How do you grip a mostly helical surface where positive and negative charges lie alongside a cluster of tyrosines? A binder has to cover the aromatic rings while offering partners to the polar groups it takes out of water. That was the problem posed to a nanobody by a bacterial protein, the DNA-binding global transcriptional activator of the DLP12 prophage. All structures and outcomes here were predicted by a model rather than measured, so real binding may differ.

The target sequence was: MIYTSESLIKKRLRDEGTSFTEILRDTRMRYAKKLITSNSYSINVVAQKCGYNSTSYFICAFKDYYGVTPSHYFEKIIGVTDGINKTID

The starting nanobody was: QVQLVESGGGLVQPGRSLRLSCAASGYTIELSRLAWYRQAPGKQRELVASITIVGTTNYADSVKGRFTISRDNGKNTVYLQMNSLKPEDTAVYYCNVDAPEYWGQGTQVTVSS

Predicted structure:
């Protein structure tokens, strides 16, 4: 019963058109973008909050997903809004 | 209110082409990763193509060389050019904006053998 619950969860995720690994990645990256946009945390804190043990791995994953580093993304936000702090570190 | 409206789907013969469009309103796509997904009946939804904020693209192996994702930030629109269509490409195609997460209602693509 308990072991079949895990298999059923995986089947439901497949039936919903997305693997568990893909859902986790998407969720982490959406949360990361939200936190960076809020300008409330340094990048190492954002990485921790998104479940990454390494800030370097987080930066790579973010860049793979969005095409820009977290710092570069923040610079693009500042370029749209005046007077906002440019540093995400 | 944010809306994503897909268009360009339809019934086509194998080997033909279609171009899907997804026009966004109430949201500016410039700072977003954009994607197309598809779901055939009884199958899981799968990523077809994505395009980053800076225009770097990624494709599912099954569509590489045949499909091209593009974006036009000035028209607030993302496209999927689908060439050399095969019956296995038959699905509902959805456009997606990540963070904040938005989805279109989908457009049917049918490739009859």
């Amino acid at each position: 019963m308990i072991y079949t619950s895990e298999s059923l969860i995986k089947k439901r995720l497949r039936d919903e058109g997305t693997s568990f690994t893909e859902i986790l990645r998407d969720t982490r990256m959406r949360y990361a973008k939200k936190l960076i946009t809020s300008n409330s945390y340094s990048i190492n804190v954002v990485a921790q909050k998104c479940g990454y043990n390494s800030t370097s791995y987080f930066i790579c994953a973010f860049k793979d997903y969005y095409g820009v580093t977290p710092s570069h993304y923040f610079e693009k936000i500042i370029g749209v809004t005046d007077g906002i702090n440019k540093t995400i570190d | 209110q944010v809306q994503l409206v897909e268009s360009g789907g339809g019934l086509v013969q194998p080997g033909r082409s279609l171009r899907l469009s997804c026009a966004a309103s109430g949201y500016t796509i410039e700072l977003s990763r954009l994607a197309w997904y598809r779901q055939a009946p009884g199958k899981q939804r799968e990523l077809v193509a994505s395009i980053t904020i800076v225009g770097t693209t990624n494709y599912a192996d099954s569509v590489k060389g045949r499909f091209t994702i593009s974006r036009d930030n000035g028209k607030n629109t993302v496209y999927l050019q689908m060439n050399s269509l095969k019956p296995e490409d038959t699905a509902v195609y959805y456009c997606n904006v990540d963070a904040p997460e938005y989805w279109g209602q989908g457009t049917q693509v049918t490739v009859s053998s």

Residues are numbered sequentially along each chain, without an antibody scheme. At the outset, the binder's CDR1 loop met the target's Lys33, Tyr65, Tyr66 and Lys76. CDR2 lay around the target's Tyr66 and Gly67, and CDR3 reached its Arg30, Lys33 and Tyr66. Every mutation was made in the binder, and each step was compared with the best design so far.

The first step put asparagine in place of Asp98, in CDR3, and the modelled interaction got stronger. The aspartate had rested on the target's Tyr66 and hydrogen-bonded to it. Asparagine instead lay against the target's Arg30 and Tyr65, hydrogen-bonding to both and to the backbone of Asp26. An amide can donate hydrogen bonds where a carboxylate only accepts them, which may have helped in this setting. The binder's Ile53 lost touch with the target's Lys76, but Asn98 was carried forward.

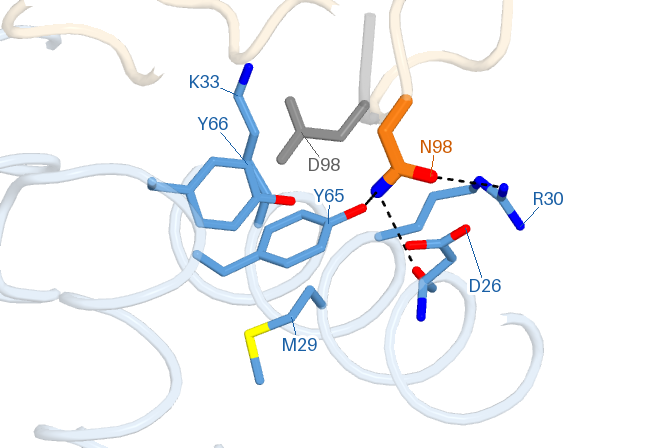
Asparagine in place of Asp98, with the old side chain gray, the new one orange, and target residues including Asp26, Arg30 and Tyr65 blue. Here and below, any dashes link polar atoms that lie close in one sampled model; the text goes by what most predictions agree on, which may be fewer bonds.

Next came methionine in place of Leu31 and leucine in place of Arg33, both in CDR1. The modelled interaction became far weaker, with no reliable placement of the binder. Leu31 had touched the target's Lys76 and bonded through its backbone to Lys33, while the binder's Arg33 had lain against the target's Tyr65 and Tyr66. Leucine could not reproduce arginine's hydrogen bonding to Tyr65, a possible cause, though neither mutation was isolated.

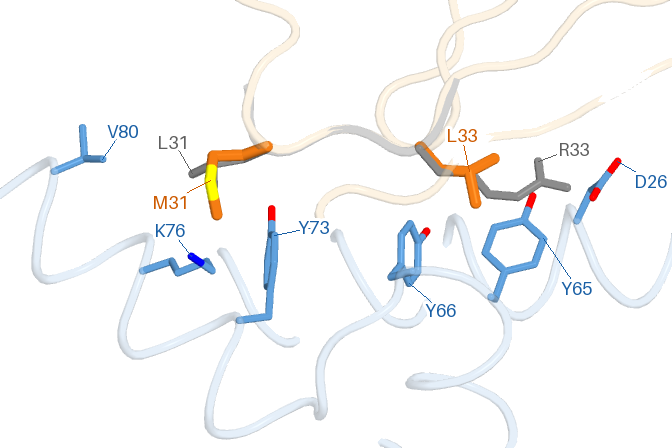
Methionine in place of Leu31 and leucine in place of Arg33, overlaid on the earlier pose near target Tyr65, Tyr66 and Lys76.

Tyrosine in place of Ala99, in CDR3, greatly weakened the modelled interaction. Alanine had sat against the target's Arg30 and Lys33, its backbone hydrogen-bonded to the lysine. Perhaps a ring was too bulky for that spot, but the new arrangement was too uncertain to show it.

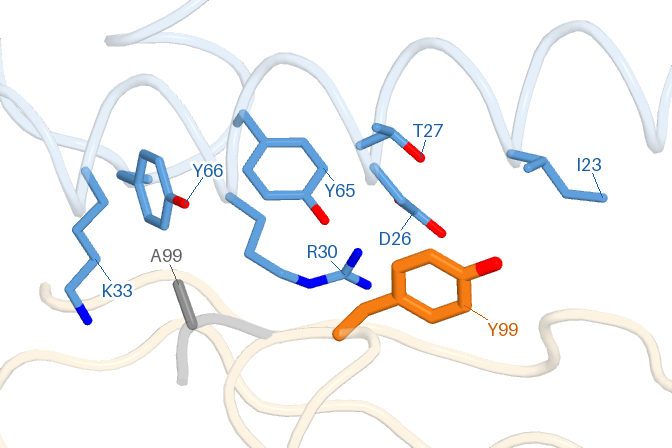
Tyrosine in place of Ala99, overlaid on the earlier pose near target Asp26, Arg30 and Lys33.

With serine in place of Arg33 and aspartate in place of CDR3's Glu101, the modelled interaction was much weaker. Glu101 had formed a salt bridge with the target's Arg30. Aspartate kept the charge with less reach, and serine was probably too short to cover the target's tyrosines. No dependable structure emerged to test either idea.

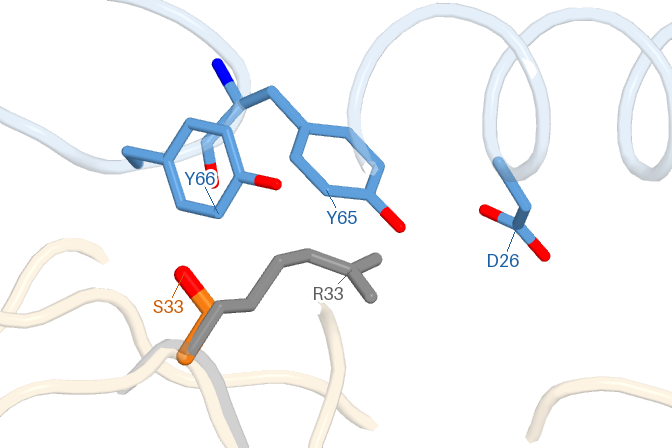
Serine in place of Arg33, overlaid on the earlier pose near target Asp26, Tyr65 and Tyr66.

Threonine in place of Arg33, paired with phenylalanine in place of Thr52, also made the modelled interaction far weaker. In CDR2, Thr52 had nestled against the target's Tyr66 and Gly67. A large ring may have crowded that backbone just as the arginine's reach was lost, although the binder's position was left in doubt.

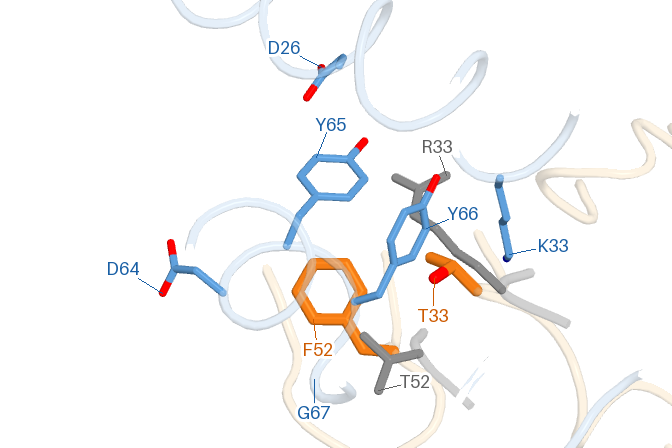
Phenylalanine in place of Thr52 and threonine in place of Arg33, with target Tyr65, Tyr66 and Gly67.

The following step combined leucine in place of Arg33 with histidine in place of Asn98. The modelled interaction weakened sharply, leaving no trustworthy contacts. Both original residues had hydrogen-bonded to the target's Tyr65, so the pair may have disturbed its partners in both loops at once.

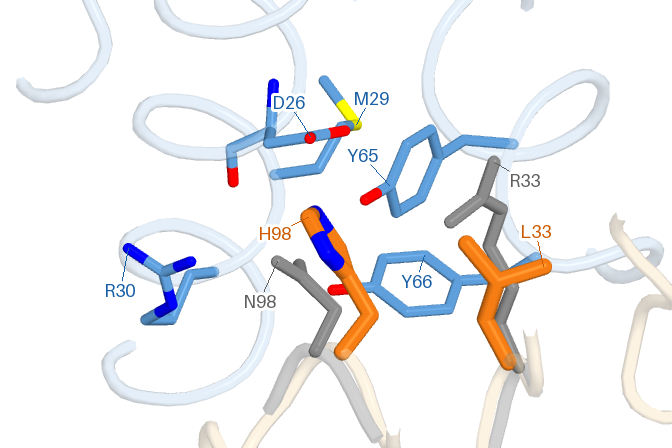
Histidine in place of Asn98 and leucine in place of Arg33, overlaid on the earlier pose near target Arg30, Tyr65 and Tyr66.

Phenylalanine in place of Asn98 and valine in place of Ala99 gave a much weaker modelled interaction and no settled complex. These mutations removed the hydrogen-bonding amide and added bulk beside the target's Arg30. Either could have mattered.

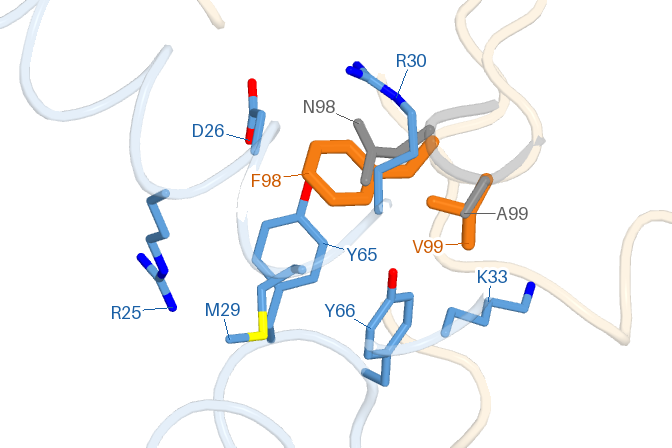
Phenylalanine in place of Asn98 and valine in place of Ala99, overlaid on the earlier pose near target Asp26, Arg30 and Lys33.

Then came isoleucine in place of Arg33 and tryptophan in place of Glu101. Again the modelled interaction was far weaker and the geometry unclear. Hydrophobic bulk was presumably a poor substitute for hydrogen bonding to the target's Tyr65, charge pairing with its Arg30, or both.

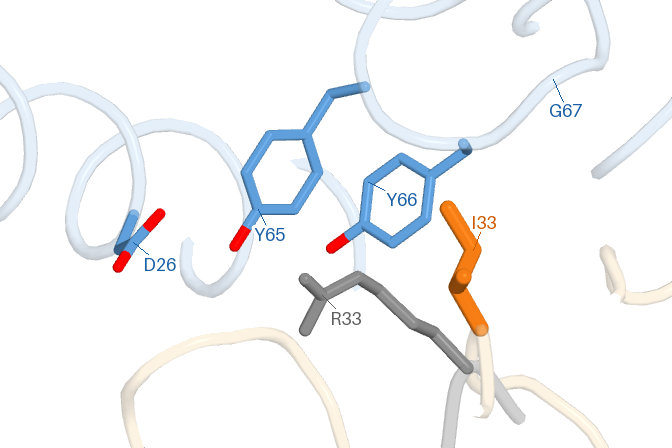
Isoleucine in place of Arg33, with target Tyr65, Tyr66 and Gly67.

Isoleucine in place of Leu31, with asparagine in place of Glu101, left the modelled interaction much weaker. One mutation moved a side-chain branch near the target's Lys76, and the other removed the charge facing its Arg30. Without a credible structure, the cause stayed open.

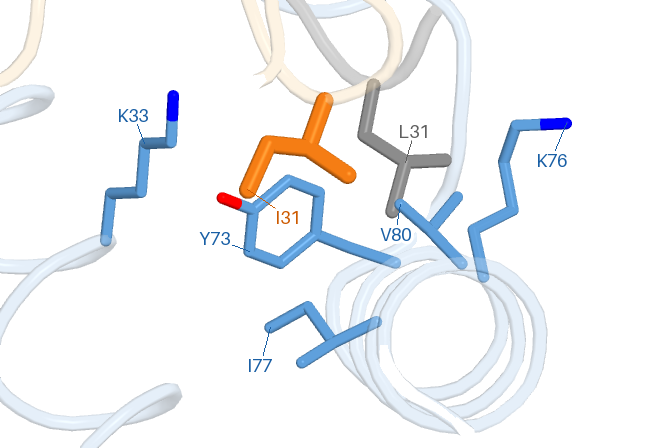
Isoleucine in place of Leu31, with target Tyr73, Lys76 and Ile77.

What about serine in place of Pro100, in CDR3? The modelled interaction got far weaker, and the binder could not be placed reliably. Proline had made no consistent contact with the target, so contacts did not explain this. Its ring restricts the backbone and may have held the loop in shape. The best design so far still carried only Asn98.

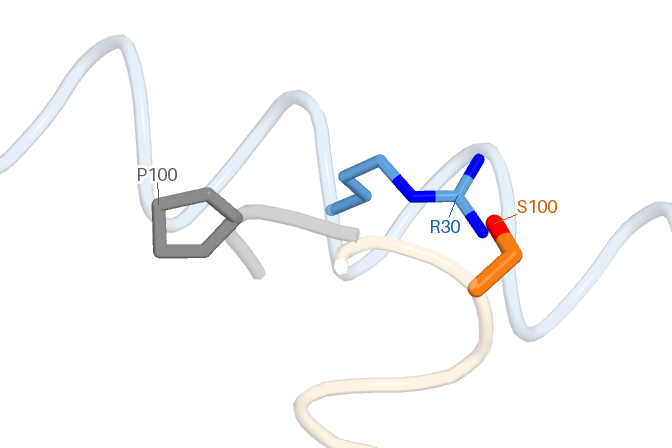
Serine in place of Pro100, overlaid on the earlier pose near target Arg30.

The next step paired serine in place of Pro100 with aspartate in place of Ser32, in CDR1. The modelled interaction grew stronger, and both were kept. Ser32 had only grazed the target's Lys33, whereas aspartate formed a salt bridge with it, and Ser100 hydrogen-bonded to the target's Asp26. The binder's Tyr27 and Asn98 gained hydrogen bonds to that lysine while Leu31 lost its own, and Asn98 gave up its side-chain bonds to the target's Arg30 and Tyr65.

Only Asp32 distinguished this variant from the previous one. With serine at position 100, then, the aspartate made the difference, plausibly by anchoring the lysine.

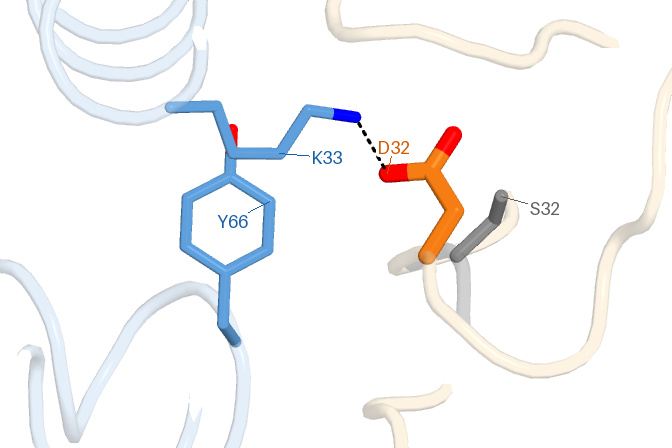
Aspartate in place of Ser32, with target Lys33 and Tyr66.

Glutamate in place of Ile53 and tyrosine in place of Ser100 made the modelled interaction much weaker, with no clear docking. In CDR2, Ile53 had leaned on the target's Tyr66, Tyr73 and Lys76, and shared a backbone hydrogen bond with Tyr66. Burying a charge among those rings could have been costly, as could fitting tyrosine beside the target's Asp26.

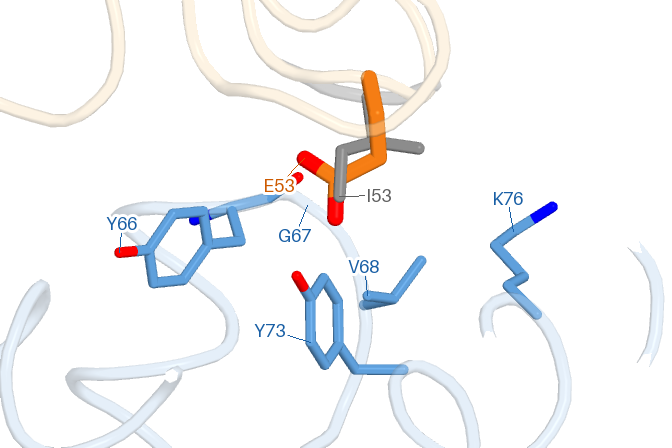
Glutamate in place of Ile53, overlaid on the earlier pose near target Tyr66, Tyr73 and Lys76.

With methionine in place of Leu31 and arginine in place of Ser100, the modelled interaction strengthened, and this became the best design so far. Leu31 had by now been touching the target's Lys76, Ile77 and Val80, and the flexible methionine exchanged Val80 for Tyr73. Arginine replaced serine's hydrogen bond to the target's Asp26 with a salt bridge, while the binder's Ile53 slipped off Lys76. Either mutation might have supplied the gain. Methionine's acceptance here also suggested that losing Arg33 had been the trouble in its earlier pairing.

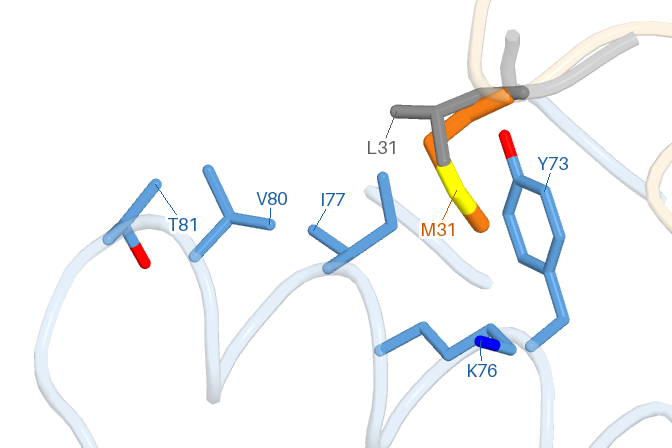
Methionine in place of Leu31, with target Tyr73, Lys76, Ile77 and Val80.

Asparagine in place of Ile53 and lysine in place of Arg100 followed, and the modelled interaction became far weaker. Lysine preserved the positive charge facing the target's Asp26, so suspicion fell on the loss of hydrophobic contact with its Tyr66 and Tyr73. But lysine hydrogen-bonds differently from arginine, and the complex was too ill-defined to decide.

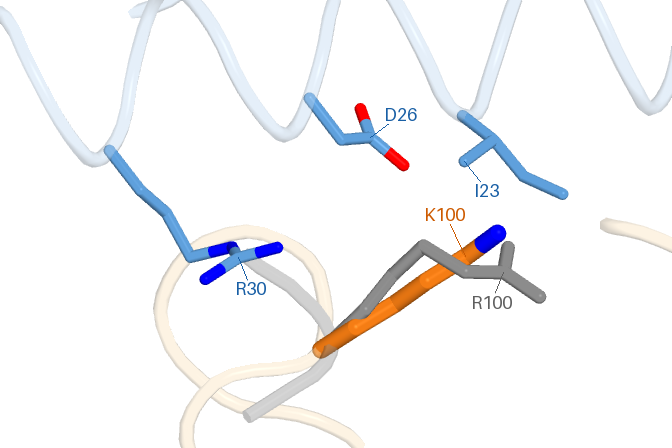
Lysine in place of Arg100, with target Ile23, Asp26 and Arg30.

In CDR1, glutamine in place of Tyr27 and phenylalanine in place of Arg33 greatly weakened the modelled interaction and left the binder's orientation uncertain. Tyr27 had hydrogen-bonded to the target's Lys33, and Arg33 to the target's Tyr65. Glutamine may have fallen short of the lysine, and phenylalanine offered no polar group.

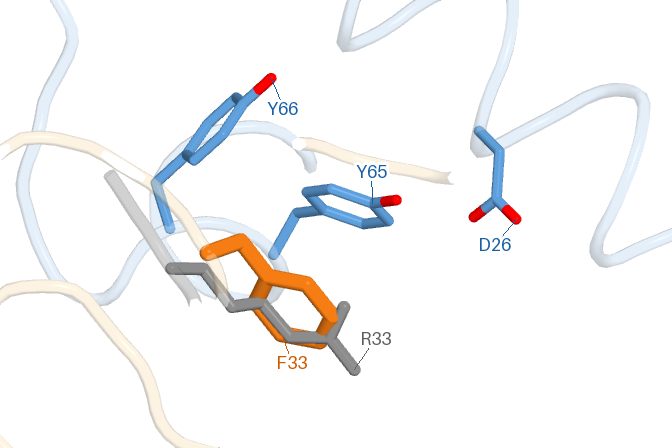
Phenylalanine in place of Arg33, with target Asp26, Tyr65 and Tyr66.

Aspartate in place of Asn98 reversed the first mutation and left the modelled interaction about the same. Asparagine's hydrogen bond to the target's Lys33 gave way to salt bridges with Lys33 and Arg30. The binder's Glu101 also gained a salt bridge to Arg30, while its Ala99 lost a backbone bond there. The extra charge pairs brought no clear benefit, and asparagine's early advantage seemed to have depended on its surroundings. Asn98 stayed.

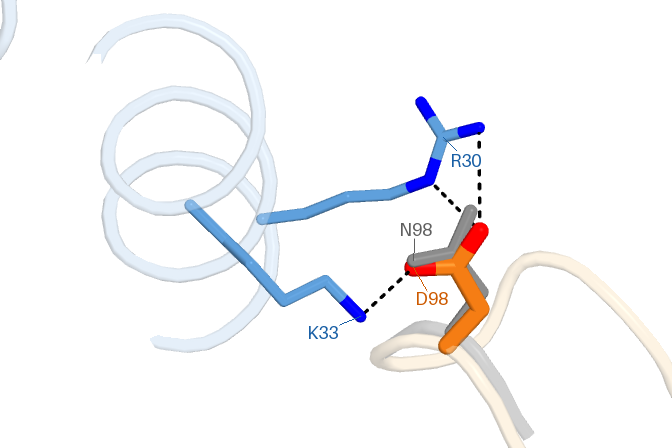
Aspartate in place of Asn98, with target Arg30 and Lys33.

The best design overall thus carried Met31, Asp32, Asn98 and Arg100. Its modelled interaction was far stronger than the starting nanobody's, and its interface was predicted with confidence.

Its sequence was: QVQLVESGGGLVQPGRSLRLSCAASGYTIEMDRLAWYRQAPGKQRELVASITIVGTTNYADSVKGRFTISRDNGKNTVYLQMNSLKPEDTAVYYCNVNAREYWGQGTQVTVSS

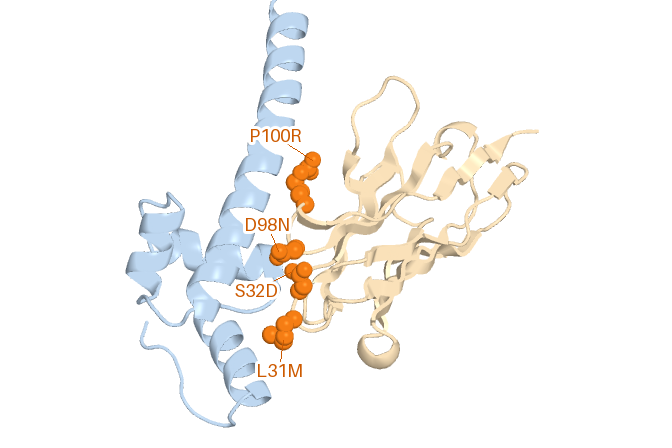
The whole final complex, with the target pale blue, the binder pale orange and the side chains that differ from the start as orange spheres.

So what did this target want? The predictions favored complementary charges: an acid at binder position 32 for the target's Lys33, supported by the binder's Tyr27, and arginine at 100 for the target's Asp26. They favored hydrophobic side chains, methionine at 31 and isoleucine at 53, around the target's Tyr73, with the binder's compact Thr52 and Val54 over Gly67. Beside the target's Arg30, they favored a small alanine at 99, glutamate at 101, and asparagine or, in the final setting, aspartate at 98.

The changes to avoid, by these predictions, were bulk at 99 and giving up Pro100 without Asp32. Evidence from paired mutations also argued against a polar residue at 53, a ring at 52 or 98, and replacing Glu101. Most consistently, though never through a lone mutation, the predictions favored keeping the binder's Arg33, long enough to lie across the target's Tyr65 and Tyr66 and polar enough to hydrogen-bond there.